# Fitting an antibody to the molybdopterin synthase sulfur carrier subunit

A tyrosine on a surface loop marks this site on the bacterial molybdopterin synthase sulfur carrier subunit, and both chains of the starting antibody Fv reach for it. Every structure here is computed, and every effect on binding is a prediction drawn from the modelled interface, not a measurement.

Target: MWVKVKFFASLRELMNRADARVELPEGGSVEDVWLAASDGREKPANVLAAVNMEYVDFSAPVRDGDEVAFFPPVTGG

Starting antibody: VH: EVKLQESGGGLVQPGGSLKLSCATSGFTFGDYTMYWVRQTPEKRLEWVAYIWPYGLGDYYPDTVKGRFTISRDNAKNTLYLQMSRLKSEDTAMYYCAREELGYGLDYWGQGTTVTVSS VL: DIVLTQSPSSLSASLGDTITITCHASQNVGSFLSWYQQKPGNIPKLLIYKASNLYTGVPSRFSGSGSGTGFTLTISSLQPEDIATYYCQQLKSRSKTFGGGTKLEIK

Backbone model:
């Protein structure tokens, strides 16, 4: 399956890219998408995720054609 | 320091139009999801639109869908709400707000009042 | 849309009391729930994010708990400045609905 990935804010700098397209076996999770899109980079603490504009946990399933967004941890105001 | 300031509210007749603006400063505007939230005379809070950064989309409740349009101008650090076919139930204080991604709305403007009355 | 039901709609309590306010979601929102305080005449301010985390500058007498469909805001050692209306909001779904509010008065 193919999944479209978007990185927000400071994650764009960390990943040296704004977006990616990743191919995964069916039955993958958001965590699998992170590993594929980050080339196995350790996830920073408190990174958030969304699938098709809906916030989800990293255990959430993804499907072919989904758009997955990743958001950096907040430093607090 | 983060600042949000709304403008463009006023008194309009039913069926009329208004365009609200929200001038922002003190943060990288283009990286944030931005909202319009209204507070009714009964003190209910209602989200009326939000817009994701990077061209990722916008969303509306059914109560305003087709009548309201949110937009952003990242070069001017300004958020807009175009309101059309206004109804008396649209009477409210309209706030501009920033979503700290997944955390909720951490900065709010002072609001601008919209009154729809014949 | 996910409906958030707050209880009670209003509450009167004494200085020094501990009070709880509940927010029930009609569907599972995970931990994507925030709490706001709006003092009379003021704009709303974020208190709690991700169900249980205090926003910067919020006194530790405020706490949040819950996940899924049931959430609680607790205020201990009530102070005069806690007179406000409290709102919950879910951010899980594309519809970012708010609760109806709980008005707190201190007698």
């Amino acid at each position: 399956m193919w999944v479209k990935v978007k990185f927000f804010a400071s994650l764009r700098e960390l990943m040296n890219r704004a977006d990616a397209r990743v191919e995964l076996p069916e039955g993958g999770s958001v965590e699998d998408v992170w590993l594929a899109a980050s080339d196995g980079r350790e996830k920073p603490a408190n990174v958030l995720a969304a699938v098709n504009m809906e916030y989800v946990d990293f255990s959430a399933p993804v499907r072919d054609g989904d758009e997955v967004a990743f958001f950096p941890p907040v430093t607090g105001g | 320091e983060v600042k949000l300031q709304e403008s463009g509210g006023g008194l309009v007749q039913p069926g009329g139009s208004l365009k609200l603006s929200c001038a922002t400063s003190g943060f990288t505007f283009g990286d944030y999801t931005m909202y319009w939230v209204r507070q009714t005379p009964e003190k209910r809070l209602e989200w009326v639109a939000y817009i994701w950064p990077y061209g990722l989309g916008d969303y509306y409740p059914d109560t305003v869908k087709g009548r309201f349009t949110i937009s952003r101008d990242n070069a001017k650090n300004t958020l807009y709400l175009q309101m059309s076919r206004l109804k008396s139930e649209d009477t409210a204080m309209y706030y501009c707000a920033r979503e700290e991604l997944g955390y909720g709305l951490d900065y709010w403007g002072q609001g601008t009042t919209v009154t729809v009355s014949s | 849309d996910i409906v958030l039901t707050q209880s009670p709609s209003s509450l009167s309590a004494s200085l020094g009391d501990t009070i709880t306010i509940t927010c029930h979601a009609s569907q599972n929102v995970g931990s994507f729930l925030s709490w706001y305080q709006q003092k009379p005449g003021n704009i709303p301010k974020l208190l709690i994010y991700k169900a249980s985390n205090l926003y910067t500058g919020v006194p530790s007498r405020f706490s949040g708990s819950g996940s899924g469909t049931g959430f609680t805001l607790t205020i201990s050692s009530l102070q005069p400045e806690d007179i406000a209306t409290y709102y919950c909001q879910q951010l899980k779904s594309r519809s970012k609905t708010f609760g109806g509010g709980t008005k707190l008065e201190i007698k």

Numbering runs sequentially along each chain, without an antibody scheme. The target's tyrosine, Y55, meets CDR-H3, CDR-L1 and CDR-L3, while CDR-H2 covers target F8 and its basic neighbours K6 and R12. Each mutant is built on, and compared with, the best design so far, called the incumbent.

## The heavy-chain loops and their light-chain neighbours

The first mutant, heavy-chain D31G with heavy-chain L101D, is expected to hurt. Glycine gives up the CDR-H1 contact with target A9. In CDR-H3, leucine lies against target F8 and F71, whereas aspartate keeps only F71. A charge is probably unwelcome beside these rings, though either replacement could be responsible.

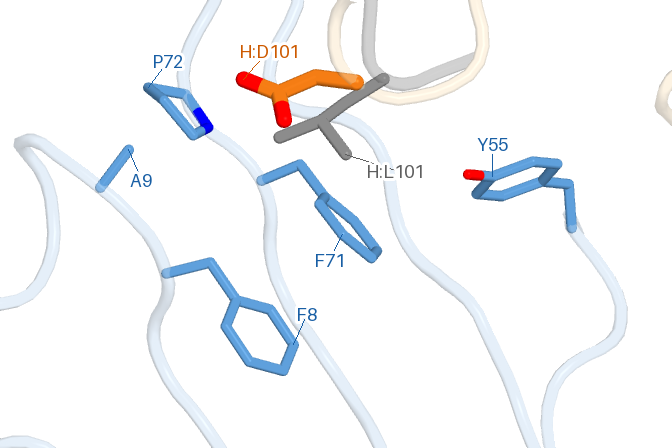
Heavy-chain L101D, with the old side chain gray, the new one orange, and target residues including F8 and F71 blue. Throughout, dashed lines are the polar contacts of just the one model drawn; the description keeps to bonds found in a majority of the models.

Heavy-chain G30T is predicted to boost binding and becomes the incumbent. Neither residue at this CDR-H1 position holds a steady contact, so the gain has no direct explanation. Elsewhere, heavy-chain Y50 picks up target M53, and heavy-chain W52 adds target A50 and A69.

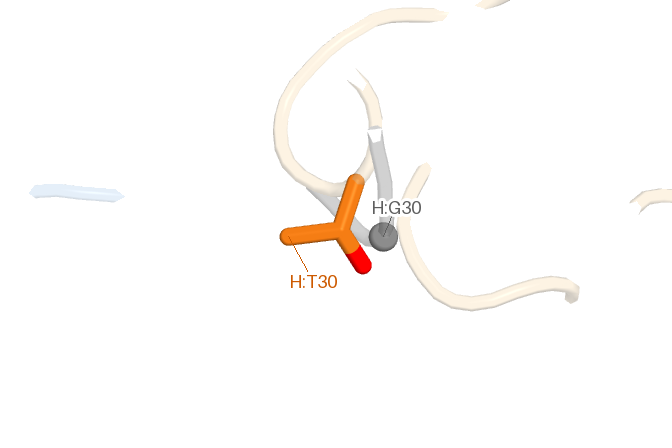
Heavy-chain G30T, with no target residue near enough to draw.

With heavy-chain Y54W and Y103K plus light-chain S93G, predicted affinity is lower. In CDR-H2, tryptophan still covers target F8 and R12 but loses tyrosine's hydrogen bond to the A9 backbone. The CDR-H3 lysine lets go of target V74, while the light-chain position remains marginal. Either heavy-chain loss could matter.

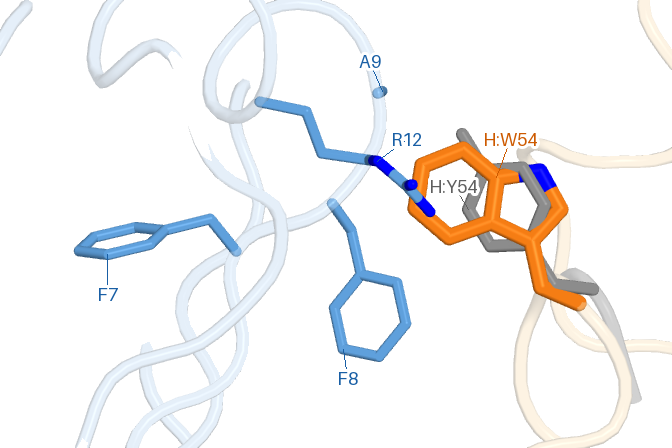
Heavy-chain Y54W beside target F8, A9 and R12.

Combining heavy-chain D31Y and E100D with light-chain F32E is expected to hurt badly. In the incumbent, the heavy-chain pair touch target A9 and V74 respectively, and the phenylalanine rests on target L48, Y55 and V56. The mutant cannot be placed reliably, so a poor match between glutamate and that hydrophobic patch is only one plausible cause.

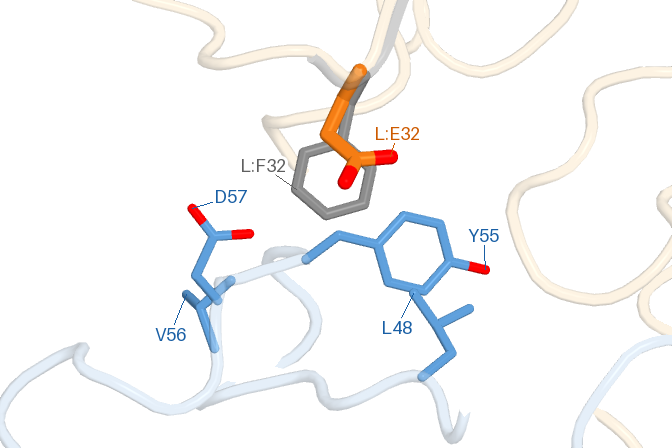
Light-chain F32E laid onto the incumbent's pose, near target L48, Y55, V56 and D57.

Heavy-chain L101V and Y103R together are expected to help, and both are kept. The smaller valine stays on target F71 and trades P72 for L48, while arginine takes over tyrosine's contact with target V74. Unlike the earlier aspartate, valine keeps the position nonpolar, which may suit this surface, but the credit cannot be divided.

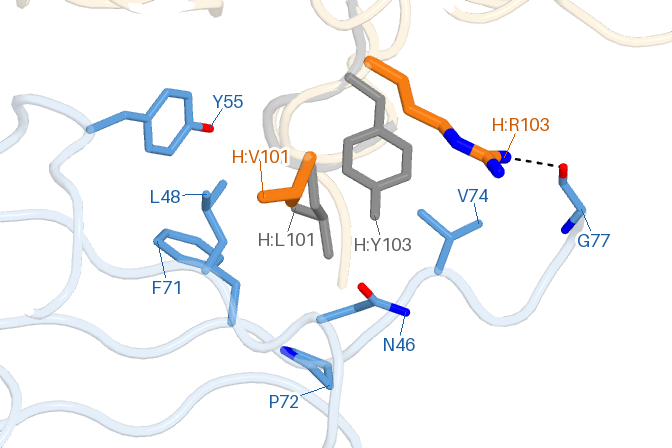
Heavy-chain L101V and Y103R among target L48, F71, P72 and V74.

## CDR-H2 and CDR-L3

Pairing heavy-chain L56P with light-chain K92R is predicted to diminish binding. Proline preserves a backbone hydrogen bond to target K6 but loses leucine's contact with F8. Arginine keeps the hydrogen bonds to the target Y55 backbone and gains a salt bridge to E54, yet no longer packs against Y55. The lost packing may outweigh the new charge pair.

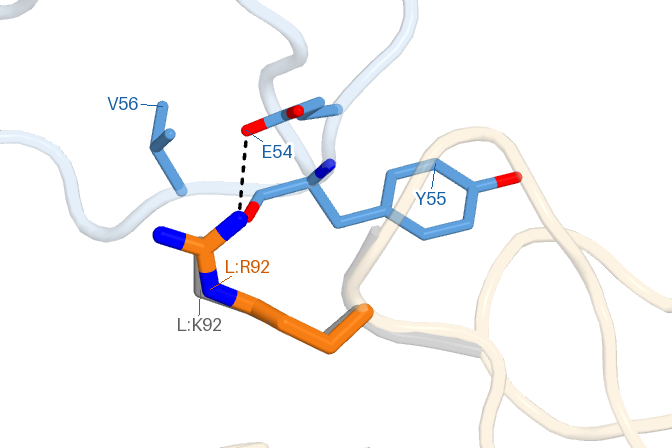
Light-chain K92R alongside target E54, Y55 and V56.

Heavy-chain Y54W returns with light-chain L91V, and predicted affinity is much lower. Tryptophan keeps target R12 but leaves F8, and the shorter valine only grazes target Y55, where leucine makes firm contact. Both mutants carrying this tryptophan fall behind, which suggests a preference for tyrosine, although neither tests it alone.

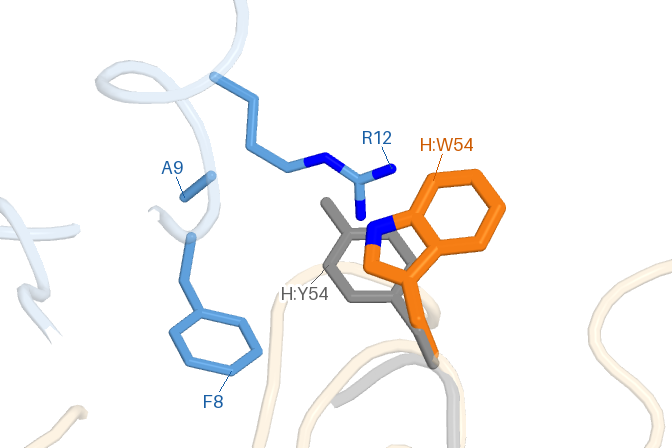
Heavy-chain Y54W with target F8, A9 and R12.

For heavy-chain P53D with L56D, predicted affinity is higher, and the pair joins the incumbent. Both old side chains lie against target F8. Heavy-chain D53 retains that contact and forms salt bridges with target K6 and R12, while heavy-chain D56 also pairs with K6. Nearby, heavy-chain T30 and D31 now engage target R12. The likely benefit is charge complementarity, with acidic loops facing a basic patch.

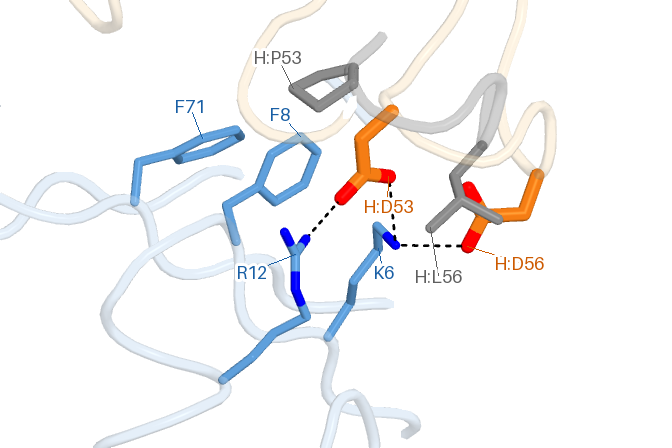
Heavy-chain P53D and L56D facing target K6, F8, R12 and F71.

## Around target Y55 and V74

On its own, heavy-chain G102K is predicted to diminish binding sharply. The CDR-H3 glycine sits just within reach of target L48 and Y55, whereas lysine merely brushes V74. The antibody shifts, and CDR-H1 loses contacts with target A9 and R12. There is probably no room for a long side chain, or the loop needs glycine's backbone freedom.

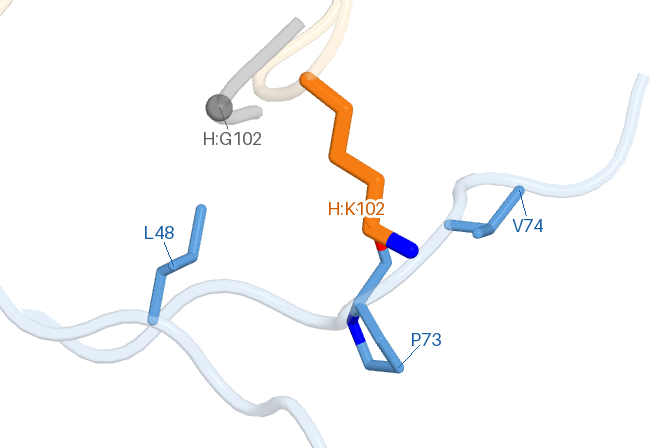
Heavy-chain G102K near target L48, P73 and V74.

Heavy-chain E99D and E100L, together with light-chain R94L, are expected to help and are carried forward. The shorter aspartate gives up a hydrogen bond to target Y55, but heavy-chain L100 settles against target V74, which glutamate hardly reaches. Light-chain L94 keeps target M53 and adds E54. Heavy-chain R103 also gains target L48 and a hydrogen bond to the N46 backbone. Better nonpolar packing plausibly contributes to the shared gain.

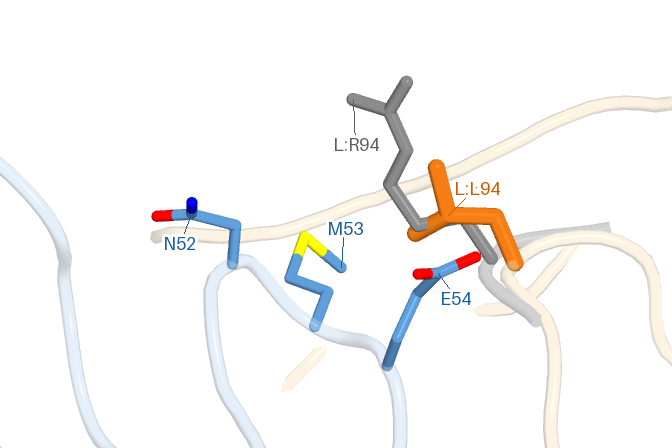
Light-chain R94L next to target N52, M53 and E54.

Light-chain L91K leaves predicted affinity far lower. This CDR-L3 lysine actually makes more contact with target Y55 than leucine does, although its neighbour, light-chain K92, stops packing there. The cost may come from partly burying a charge, which requires stripping away its water.

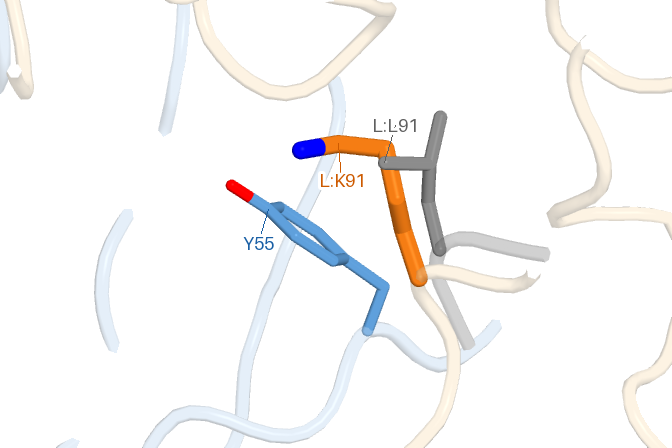
Light-chain L91K beside target Y55.

Heavy-chain L105M leaves predicted affinity about the same, so the incumbent stands. Neither side chain at this CDR-H3 position has a steady partner on the target, and the two are similar in size and hydrophobicity.

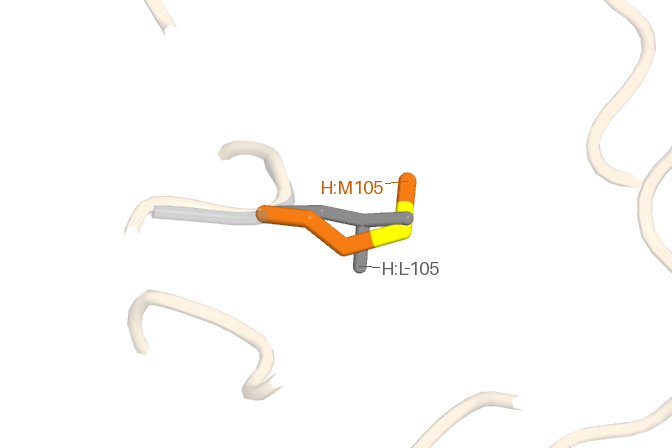
Heavy-chain L105M, with no target residue close enough to show.

Light-chain F32V is expected to hurt considerably. The CDR-L1 phenylalanine spans target L48, Y55 and V56, while valine reaches only Y55. Because this replacement comes alone, it suggests that being hydrophobic is not enough here and that the ring's breadth matters. That also fits the earlier mutant with glutamate at this position.

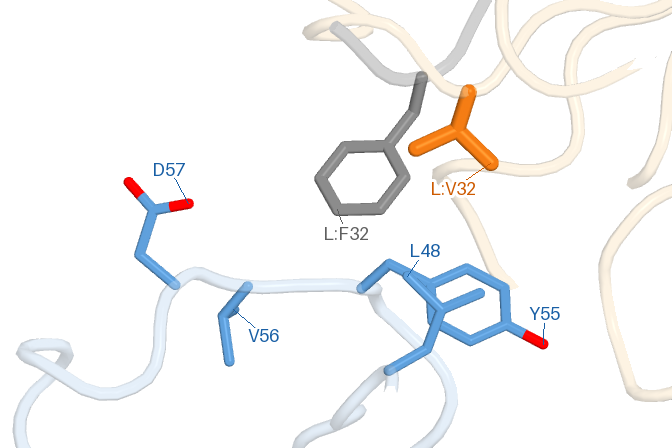
Light-chain F32V opposite target L48, Y55, V56 and D57.

## The polar edges of the site

The mutant with heavy-chain R103L and light-chain K50V and L94E has far lower predicted affinity. No trustworthy pose emerges, so only the old contacts offer clues. The arginine hydrogen-bonds to the target backbone at N46 and P72, which a leucine side chain cannot do. Light-chain K50 touches target L48, and glutamate replacing light-chain L94 could be repelled by target E54.

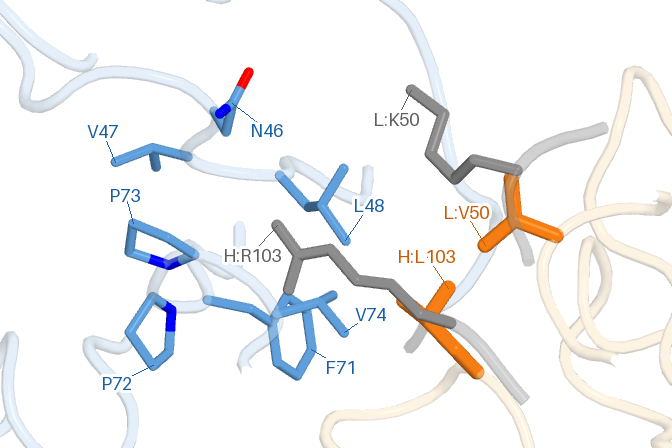
Heavy-chain R103L and light-chain K50V with target N46, L48, P72 and V74.

Heavy-chain D53N and D56N are predicted to diminish binding greatly, again leaving the pose uncertain. Asparagine has nearly the shape of aspartate but no charge, so it cannot reproduce the salt bridges to target K6 and R12. This supports a role for charge in CDR-H2 without showing which position matters more.

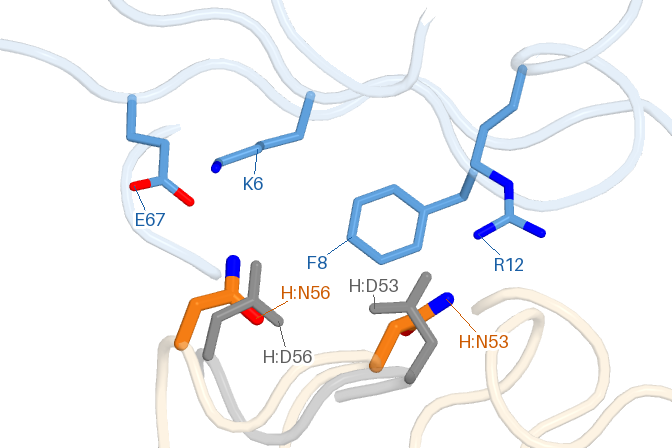
Heavy-chain D53N and D56N with target K6, F8, R12 and E67.

Light-chain K50S with S95P is predicted to boost binding, making a new incumbent. The CDR-L2 serine drops lysine's contact with target L48, and neither residue at the CDR-L3 position steadily touches the target. Elsewhere, heavy-chain T33 gains target F8 and heavy-chain Y54 gains target A18, while other contacts lapse. Proline might stiffen its loop, but the contacts do not explain the gain.

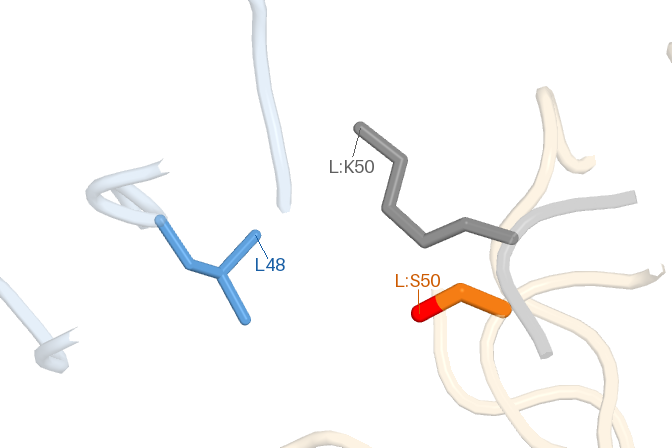
Light-chain K50S near target L48.

Heavy-chain R103S with light-chain S93D is expected to hurt severely. Serine loses arginine's hydrogen bonds to the target N46 and P72 backbone, along with its packing against L48. On the light chain, a serine that only skims target M53 and E54 becomes an acid pressed against acidic E54. Lost bonds and repulsion could both contribute.

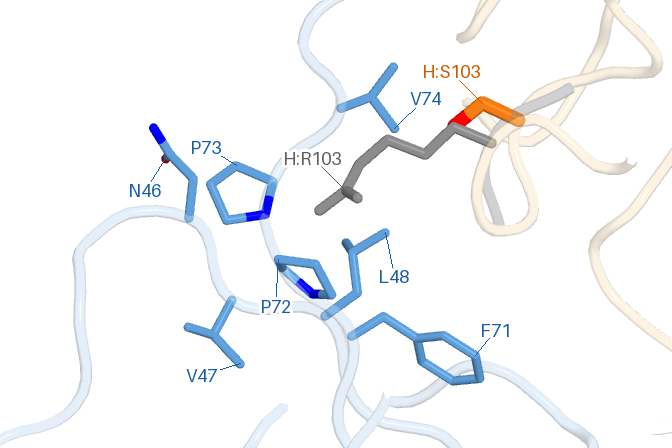
Heavy-chain R103S among target N46, L48, P72 and V74.

## What the target asks of a binder

The best design overall carries heavy-chain G30T, P53D, L56D, E99D, E100L, L101V and Y103R, with light-chain K50S, R94L and S95P. Its predicted affinity is far higher than the starting antibody's, and its interface is modelled with confidence.

Final antibody: VH: EVKLQESGGGLVQPGGSLKLSCATSGFTFTDYTMYWVRQTPEKRLEWVAYIWDYGDGDYYPDTVKGRFTISRDNAKNTLYLQMSRLKSEDTAMYYCARDLVGRGLDYWGQGTTVTVSS VL: DIVLTQSPSSLSASLGDTITITCHASQNVGSFLSWYQQKPGNIPKLLIYSASNLYTGVPSRFSGSGSGTGFTLTISSLQPEDIATYYCQQLKSLPKTFGGGTKLEIK

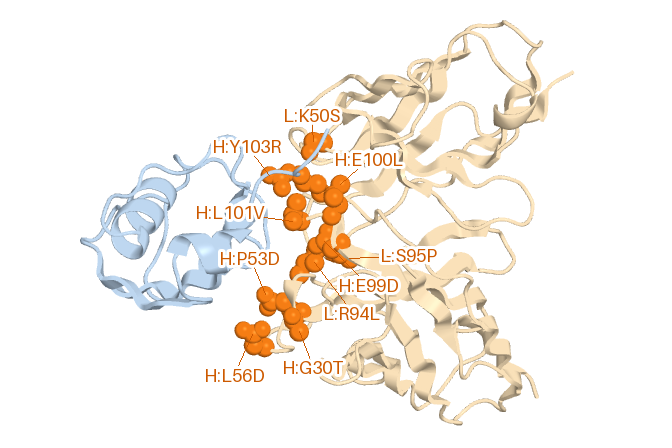
The whole final complex, with the target pale blue, the antibody pale orange, and side chains that differ from the start as orange spheres.

The predictions favor aspartates at heavy-chain 53 and 56, facing target K6 and R12. Beside them, heavy-chain W52, never varied, covers target F8 and M53, and tyrosine seems preferable to tryptophan at heavy-chain 54.

In CDR-H3, they favor aliphatic side chains at heavy-chain 100 and 101 against target V74 and P72, glycine at heavy-chain 102 beside target Y55, and arginine at heavy-chain 103 to reach the target backbone. Around target Y55 and M53, the preferred light chain offers a broad aromatic ring at 32, leucines at 91 and 94, and lysine at 92.

The clearest things to avoid are lysine at heavy-chain 102 or light-chain 91, a small side chain at light-chain 32, and neutralizing the CDR-H2 aspartate pair. Acids facing the target's hydrophobic patches or its E54 also look unfavorable, though that evidence comes only from mutants with several replacements.